The target is a DksA C4-type domain-containing protein from Kribbella.

Target sequence: MTHQISAADNRRLEPAQLTVLRASLYEQLLFRRQQLRDIARSADDVSGTAGARDTAAHSEIRDKLAVAARTALADTEAALARMDAGRYGGCGRCGRTISLQCLSVHPQARYCTLCQHFLVTQQ

Starting minibinder: QDKKVQLIDSGTQNLFQLFLNEGEELSEEELEEELYESFEELLEEIFGDDPELYEEMEDILEEIFSMLFSFIKKFRRRRRRR

Folding the sequences together gives this model.
């Protein structure tokens, strides 16, 4: 009978907590979409007075910022998908619950603190 | 350089999250002042060891702040209209 209970069973998070975290993720989604629009608009700025070298250096930095923003957007989308599937709040490596303290700061997080440290220290 | 870009990205996201939550209680003037102070603290952390790179990127960093502040204001207005 309990197997009929829905995708709202997100790794021991309360429904009110999930509502707040979903709103946070959606706000990040909108922020990242706008960030990418603004970067694209700046890339269309073709000033003939900027030296080609100066323009190339700024273009490289803007490209790197766009890559970072697209990565963050994808992470945010993936977190929302995990929430819709009822899999939000579980660590992607060990399966244990990601603390609410961690999710409050990084709602897009894929890994618990221990696994995150493990992955960083292997580099 | 690539590490500093990642720190800018993550720091900007953290500031957006923080001030969207706190920003509901602040006037627009208070929001701008506190966001600017926090943004400058972030930049000191990222560029404190390389002031030449900071000067090179200053125009881009100003654009990031302006966009961040503009978006937080816009989002607060959406919340108030509800």
């Amino acid at each position: 009978m309990t197997h009929q209970i829905s995708a709202a069973d997100n790794r021991r998070l309360e429904p009110a907590q999930l509502t707040v975290l979903r709103a946070s993720l959606y706000e990040q989604l909108l922020f990242r979409r706008q960030q990418l629009r603004d970067i694209a608009r700046s890339a269309d700025d073709v000033s003939g007075t900027a030296g080609a070298r100066d323009t190339a250096a700024h273009s490289e930095i803007r490209d790197k910022l766009a890559v970072a923003a697209r990565t963050a957007l994808a992470d945010t989308e993936a977190a929302l998908a995990r929430m819709d599937a009822g899999r939000y709040g579980g660590c992607g490596r060990c399966g244990r619950t990601i603390s609410l303290q961690c999710l409050s700061v990084h709602p897009q997080a894929r890994y618990c603190t221990l696994c995150q440290h493990f992955l960083v220290t292997q580099q | 350089q690539d590490k500093k870009v990642q720190l800018i990205d993550s720091g900007t996201q953290n500031l957006f999250q923080l001030f969207l939550n706190e920003g509901e209680e602040l006037s627009e003037e208070e929001l701008e002042e506190e966001l600017y102070e926090s943004f400058e603290e972030l930049l000191e952390e990222i560029f404190g060891d390389d002031p030449e790179l900071y000067e090179e990127m200053e125009d881009i960093l100003e654009e990031i702040f302006s966009m961040l502040f503009s978006f937080i204001k816009k989002f607060r207005r959406r919340r108030r209209r509800r």

Nothing here is measured in a lab: the structures are computed, and each effect is judged by how a prediction model scores the interface.

What happens with Q17R in the binder's first helix and I60L in its third?

Result: The variant scores above the starting design and becomes the reference. Gln17 hydrogen-bonds to target Ser24 and Gln28, whereas Arg17 lies against target Val105. Leu60 keeps isoleucine's contacts with target His58 and Ile61 and adds Arg62. Binder Val5 and Ile8 also gain contacts with target Ile61 and Leu65, though binder Met67 leaves target Phe31. Broader packing may outweigh the lost hydrogen bonds, but neither substitution can be credited alone.

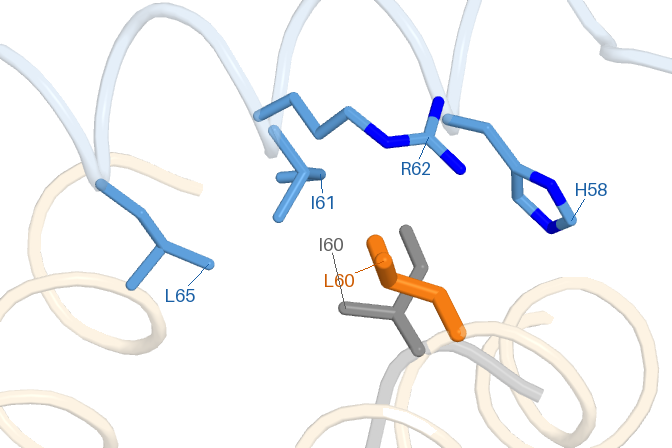
I60L beside target His58, Ile61, Arg62 and Leu65, with the old side chain gray, the new one orange and target residues blue. Each close-up shows one of several predicted models, with close polar atoms joined by dashes; the discussion ignores those that don't recur across predictions.

How do M57L and F75M, both in the third helix, compare?

Result: This pair scores above the reference and is carried forward. Leu57 covers target Ala57, His58 and Ile61 just as methionine does, and Met75 takes over phenylalanine's contact with target Leu30. Nearby, binder Met67 returns to target Phe31 and binder Arg78 reaches target Tyr26. The gain may come from these neighbors settling in.

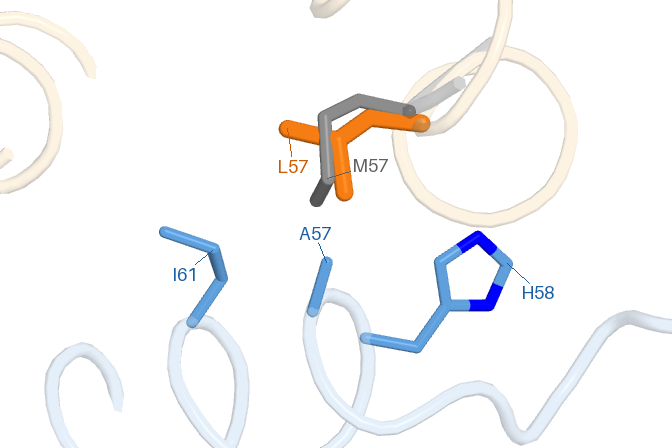
M57L with target Ala57, His58 and Ile61.

What do E56R and L68P do in the third helix?

Result: The score falls far below the reference. The model can no longer place the binder reliably. In the reference, Glu56 makes a backbone-mediated hydrogen bond with target His58, and Leu68 rests on target Phe31. Proline lacks the backbone NH that a helix needs, making it the likelier cause, although the charge reversal could contribute.

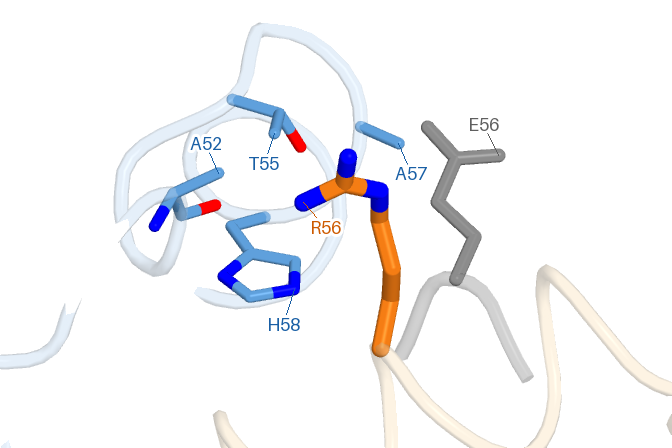
E56R, overlaid on the reference pose, near target Thr55, Ala57 and His58.

What follows from F16I and R17E, neighbors in the first helix?

Result: The variant scores below the reference. Ile16 keeps phenylalanine's contact with target Phe31 but not with Glu27. Glu17 gives up arginine's packing on target Val105 for a hydrogen bond to Gln28. Binder Leu20 and Phe71 also lose contact with target Glu27 and Gln34, respectively. The new bond apparently does not repay the thinner packing.

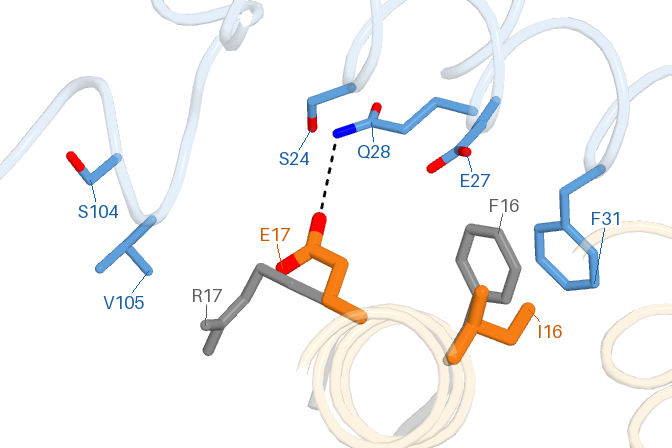
F16I and R17E with target Glu27, Gln28, Phe31 and Val105.

How does the binder fare with D9W, F16Q and L20H in the first helix and M67H in the third?

Result: It lands far below the reference. No dependable binding arrangement emerges. Tryptophan cannot form Asp9's salt bridge to target Arg32, and more polar side chains replace Phe16, Leu20 and Met67, which together cover target Glu27, Phe31 and Asp38. Any of these changes could be responsible.

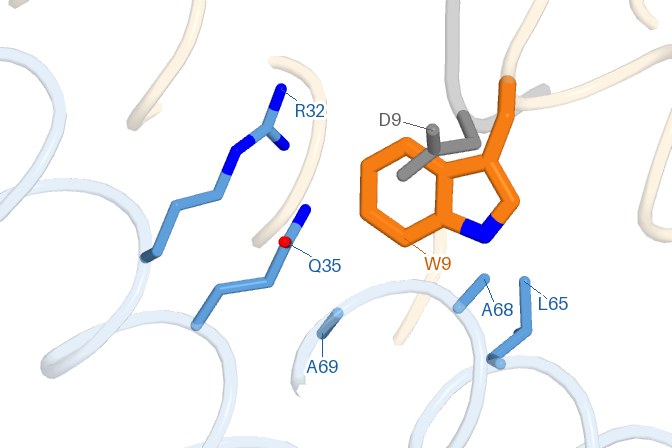
D9W near target Arg32, Gln35, Leu65 and Ala68.

What is the effect of E63D and F71H in the third helix?

Result: The score is about level with the reference, which stays. The shorter Asp63 loses glutamate's hydrogen bond to target Ser42. His71 keeps phenylalanine's packing on target Phe31 and Gln34, drops Leu30, and hydrogen-bonds to the Phe31 backbone. Position 71 seems able to take a polar group.

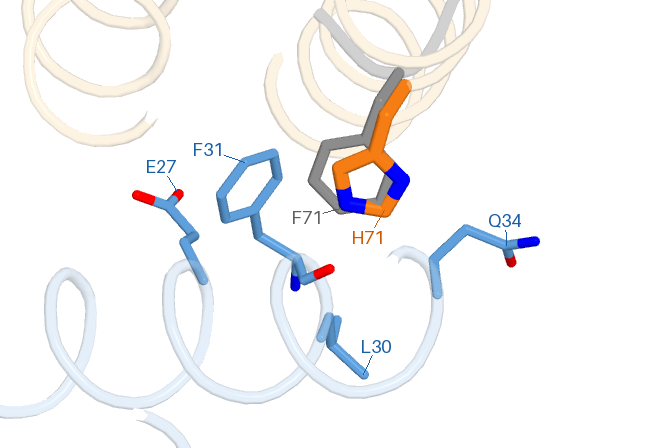
F71H with target Leu30, Phe31 and Gln34.

What about F16Y in the first helix with E56T in the third?

Result: There is little change, and neither substitution is kept. Tyr16 stays on target Phe31 but loses phenylalanine's contact with Glu27. Thr56 preserves the backbone-mediated bond to target His58 and adds packing on Asp54. A ring at 16 and that bond at 56 both survive, which may explain the tolerance.

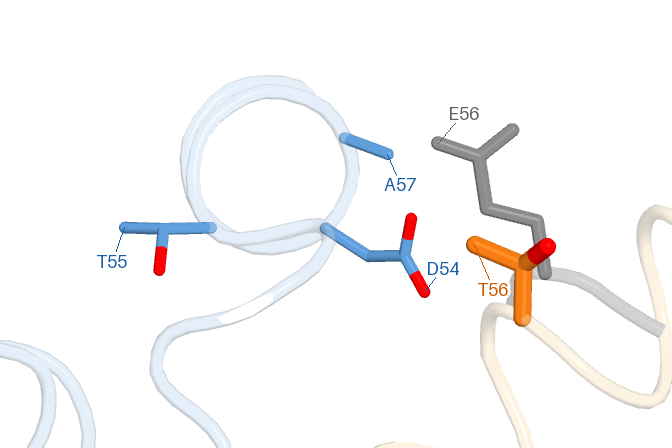
E56T near target Asp54, Thr55 and Ala57.

Where do D9Y and L20M, in the first helix, leave the design?

Result: They put it far below the reference. Asp9 pairs with target Arg32 and touches Ala68. Tyr9 spreads over target Arg32, Gln35, Leu65, Ala68 and Ala69 but carries no charge. Met20 only grazes target Glu27, where leucine packs. More contact is not necessarily better: the lost salt bridge or crowding by the ring probably matters, though L20M may share the blame.

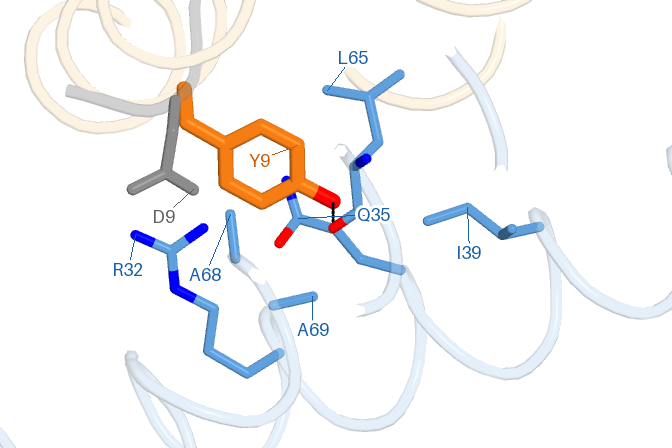
D9Y among target Arg32, Gln35, Leu65, Ala68 and Ala69.

What comes of L57I and M67R in the third helix?

Result: The variant roughly matches the reference and is set aside. Ile57 covers the same target patch as leucine. Arg67 keeps methionine's contact with target Asp38, loses Phe31 and comes close to the positive Arg41. Attraction to the aspartate may offset that repulsion.

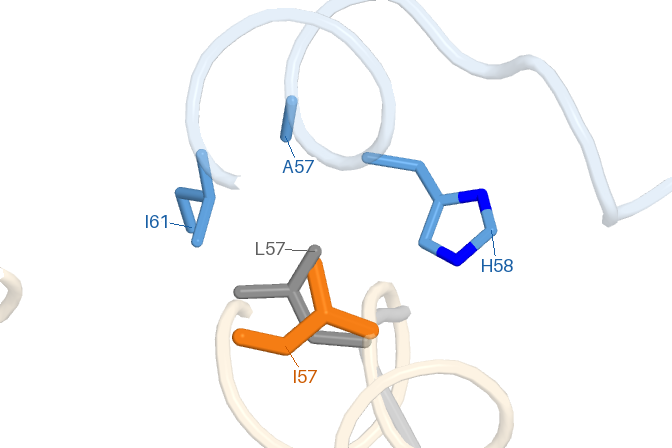
L57I with target Ala57, His58 and Ile61.

How does the third helix respond to E63R and L68D?

Result: The variant scores far below the reference. Its position on the target becomes uncertain. Glu63, which hydrogen-bonds to target Ser42, turns positive near target Arg62, while aspartate replaces the leucine on target Phe31. Burying a charge beside that ring is probably costly, and it fits the earlier drop with proline at 68, though neither substitution appears alone.

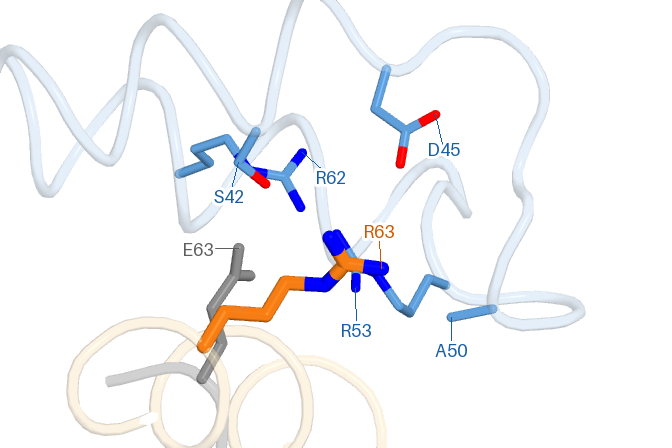
E63R, overlaid on the reference pose, near target Ser42, Arg53 and Arg62.

What happens with Q1S at the binder's tip, T12L in the first helix, and S70N and F71N in the third?

Result: The combination scores above the reference and replaces it. Positions 1 and 70 make no lasting target contact before or after, and Leu12, like threonine, only brushes target Phe31 and Gln35. Asn71 trades phenylalanine's contact with target Leu30 for a hydrogen bond to the Phe31 backbone, still packing on Phe31 and Gln34. Binder Ile64 now reaches target Leu65 and binder Lys74 bonds to target Gln34, while binder Phe16 leaves target Glu27 and binder Met67 leaves target Phe31. His71 forms the same backbone bond in a variant with no gain, so that bond alone may not explain the rise.

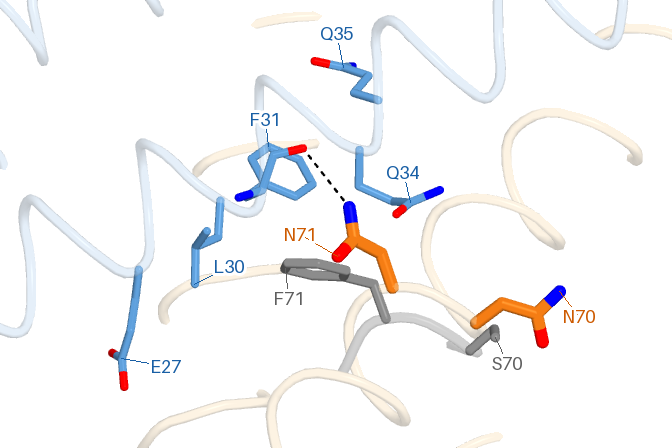
F71N and S70N near target Leu30, Phe31, Gln34 and Gln35.

What do L20V in the first helix and E56Q in the third bring?

Result: The score hardly moves, so the reference stands. Valine, shorter than leucine, scarcely reaches target Glu27. Gln56 loses glutamate's hydrogen bond to target Thr55 but keeps the backbone-mediated one to His58. Both weakened contacts appear dispensable.

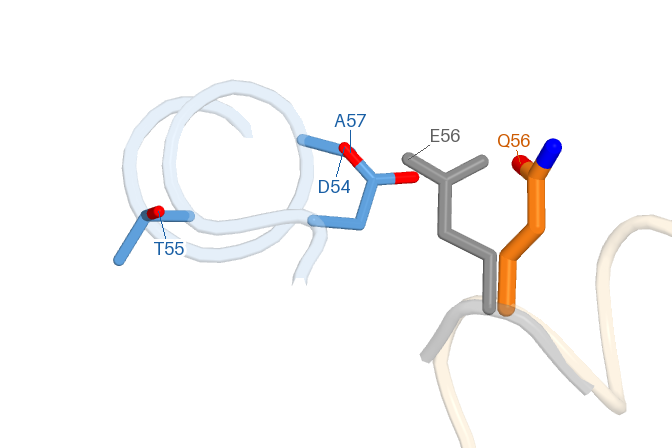
E56Q near target Asp54, Thr55 and Ala57.

How do L57M and E63L in the third helix fare?

Result: They score on a par with the reference and are not adopted. Met57 keeps leucine's contacts with target Ala57, His58 and Ile61. Leu63 cannot make glutamate's hydrogen bond to target Ser42, and binder Lys74 loses its bond to target Gln34. As with Asp63, the Ser42 bond seems to matter little.

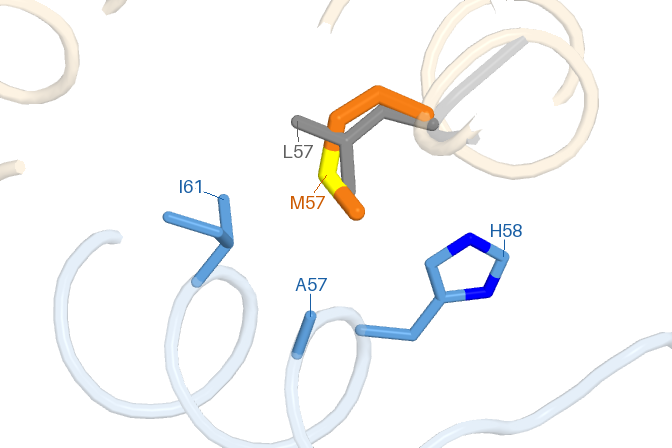
L57M with target Ala57, His58 and Ile61.

What is the outcome of L60F and I64E, one turn apart in the third helix?

Result: This variant sits far below the reference. The model finds no convincing placement for it. In the reference, Leu60 lies on target His58 and Ile61, and Ile64 on target Leu65. A bulky ring and a negative charge may each disrupt this largely hydrophobic stretch.

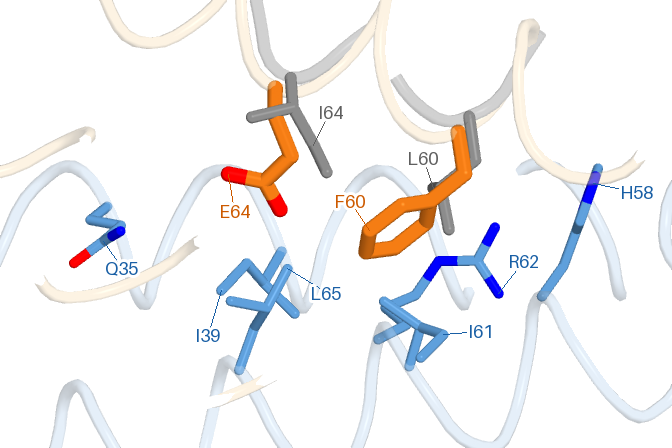
L60F and I64E, overlaid on the reference pose, near target His58, Ile61, Arg62 and Leu65.

What changes with L57H and R79Y in the third helix?

Result: The score drops below the reference. His57 touches the same target residues as leucine, though it is more polar. Tyr79 lies against target Glu27 but loses arginine's salt bridge to it. Binder Arg17, Leu68 and Lys74 also lose their target contacts, so the cause is hard to localize.

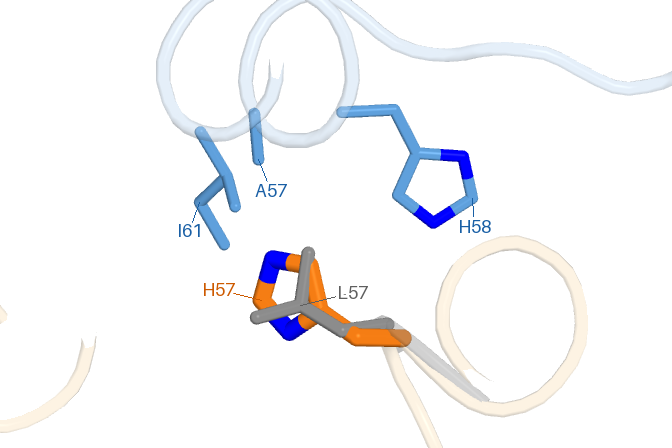
L57H with target Ala57, His58 and Ile61.

And if R79Y is paired with L12I in the first helix?

Result: This variant also scores below the reference. Ile12, like leucine, only skims target Phe31 and Gln35. Tyr79 now hydrogen-bonds to target Glu27 as well as packing on it, while binder Arg78 leaves target Leu30. With R79Y common to both variants, the missing salt bridge is the likeliest explanation.

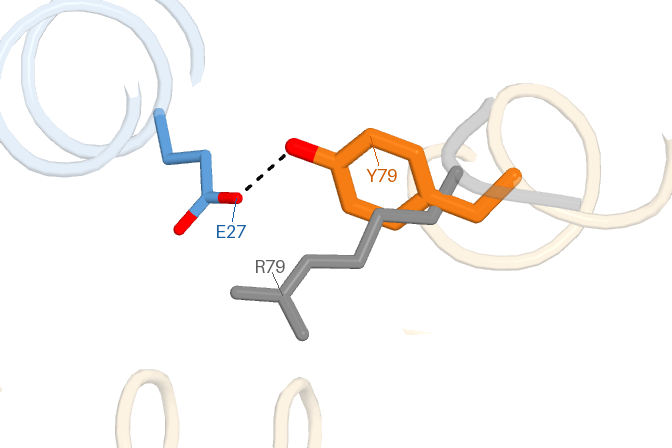
R79Y beside target Glu27.

What do D9Q and Q13N do in the first helix?

Result: Together they score below the reference. Gln9 exchanges aspartate's salt bridge to target Arg32 for hydrogen bonds to target Gln35 and the Leu65 backbone. The shorter Asn13 loses glutamine's hydrogen bond to the same arginine. Leaving Arg32 without these partners probably costs more than the new bonds return.

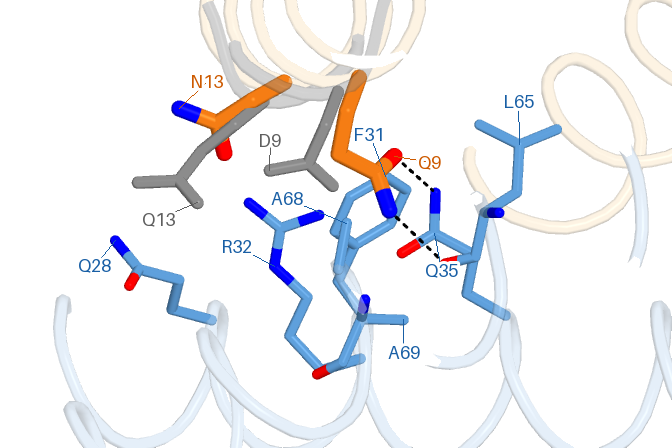
D9Q and Q13N with target Gln28, Arg32, Gln35 and Leu65.

How do F16W in the first helix and K74R in the third compare?

Result: The score is essentially unchanged, and the reference remains. Trp16 extends phenylalanine's coverage from target Phe31 to Glu27 and Gln28. Arg74 loses lysine's hydrogen bond to target Gln34, and binder Asn71 loses its backbone bond and its contact with Gln34. Gains and losses may cancel.

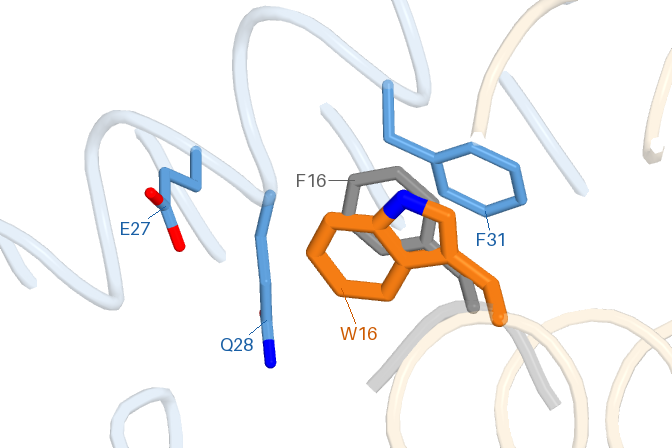
F16W with target Glu27, Gln28 and Phe31.

The best design carries Q1S, T12L, Q17R, M57L, I60L, S70N, F71N and F75M. It scores far above the start, and its interface is predicted with confidence.

Final sequence: SDKKVQLIDSGLQNLFRLFLNEGEELSEEELEEELYESFEELLEEIFGDDPELYEELEDLLEEIFSMLFNNIKKMRRRRRRR

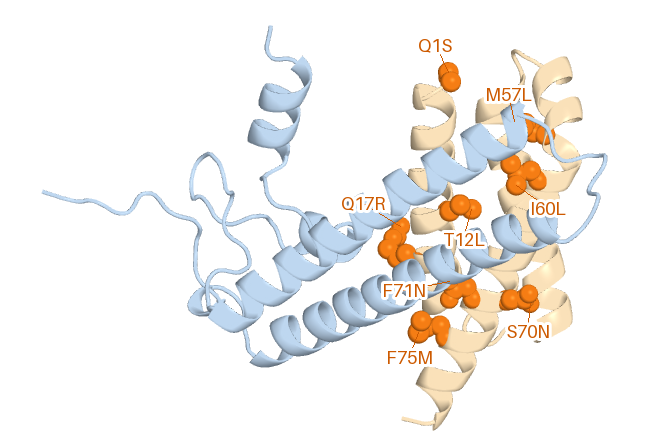
The final complex, with the target pale blue, the binder pale orange and side chains that differ from the start as orange spheres.

The predictions favor hydrophobic packing from the binder's first and third helices, supported by matched charges. Because substitutions always come in groups, each preference is an inference. Target Phe31 suits an aromatic residue at binder position 16 and leucine at 68, with room for asparagine at 71. The target stretch around Ile61 and Leu65 suits aliphatic side chains such as binder Val5, Ile8, Leu57, Leu60 and Ile64. Target Arg32 favors binder Asp9 and Gln13, and target Glu27 favors binder Arg79. The best design also sets binder Arg17 against target Val105 and binder Met75 against target Leu30.

Binder positions 20, 56, 57, 63 and 67 each tolerate some substitutions without a predicted gain. The predictions argue against proline or aspartate at 68, phenylalanine at 60 together with glutamate at 64, and giving up the salt bridges at 9 or 79, even in exchange for extra packing or hydrogen bonds.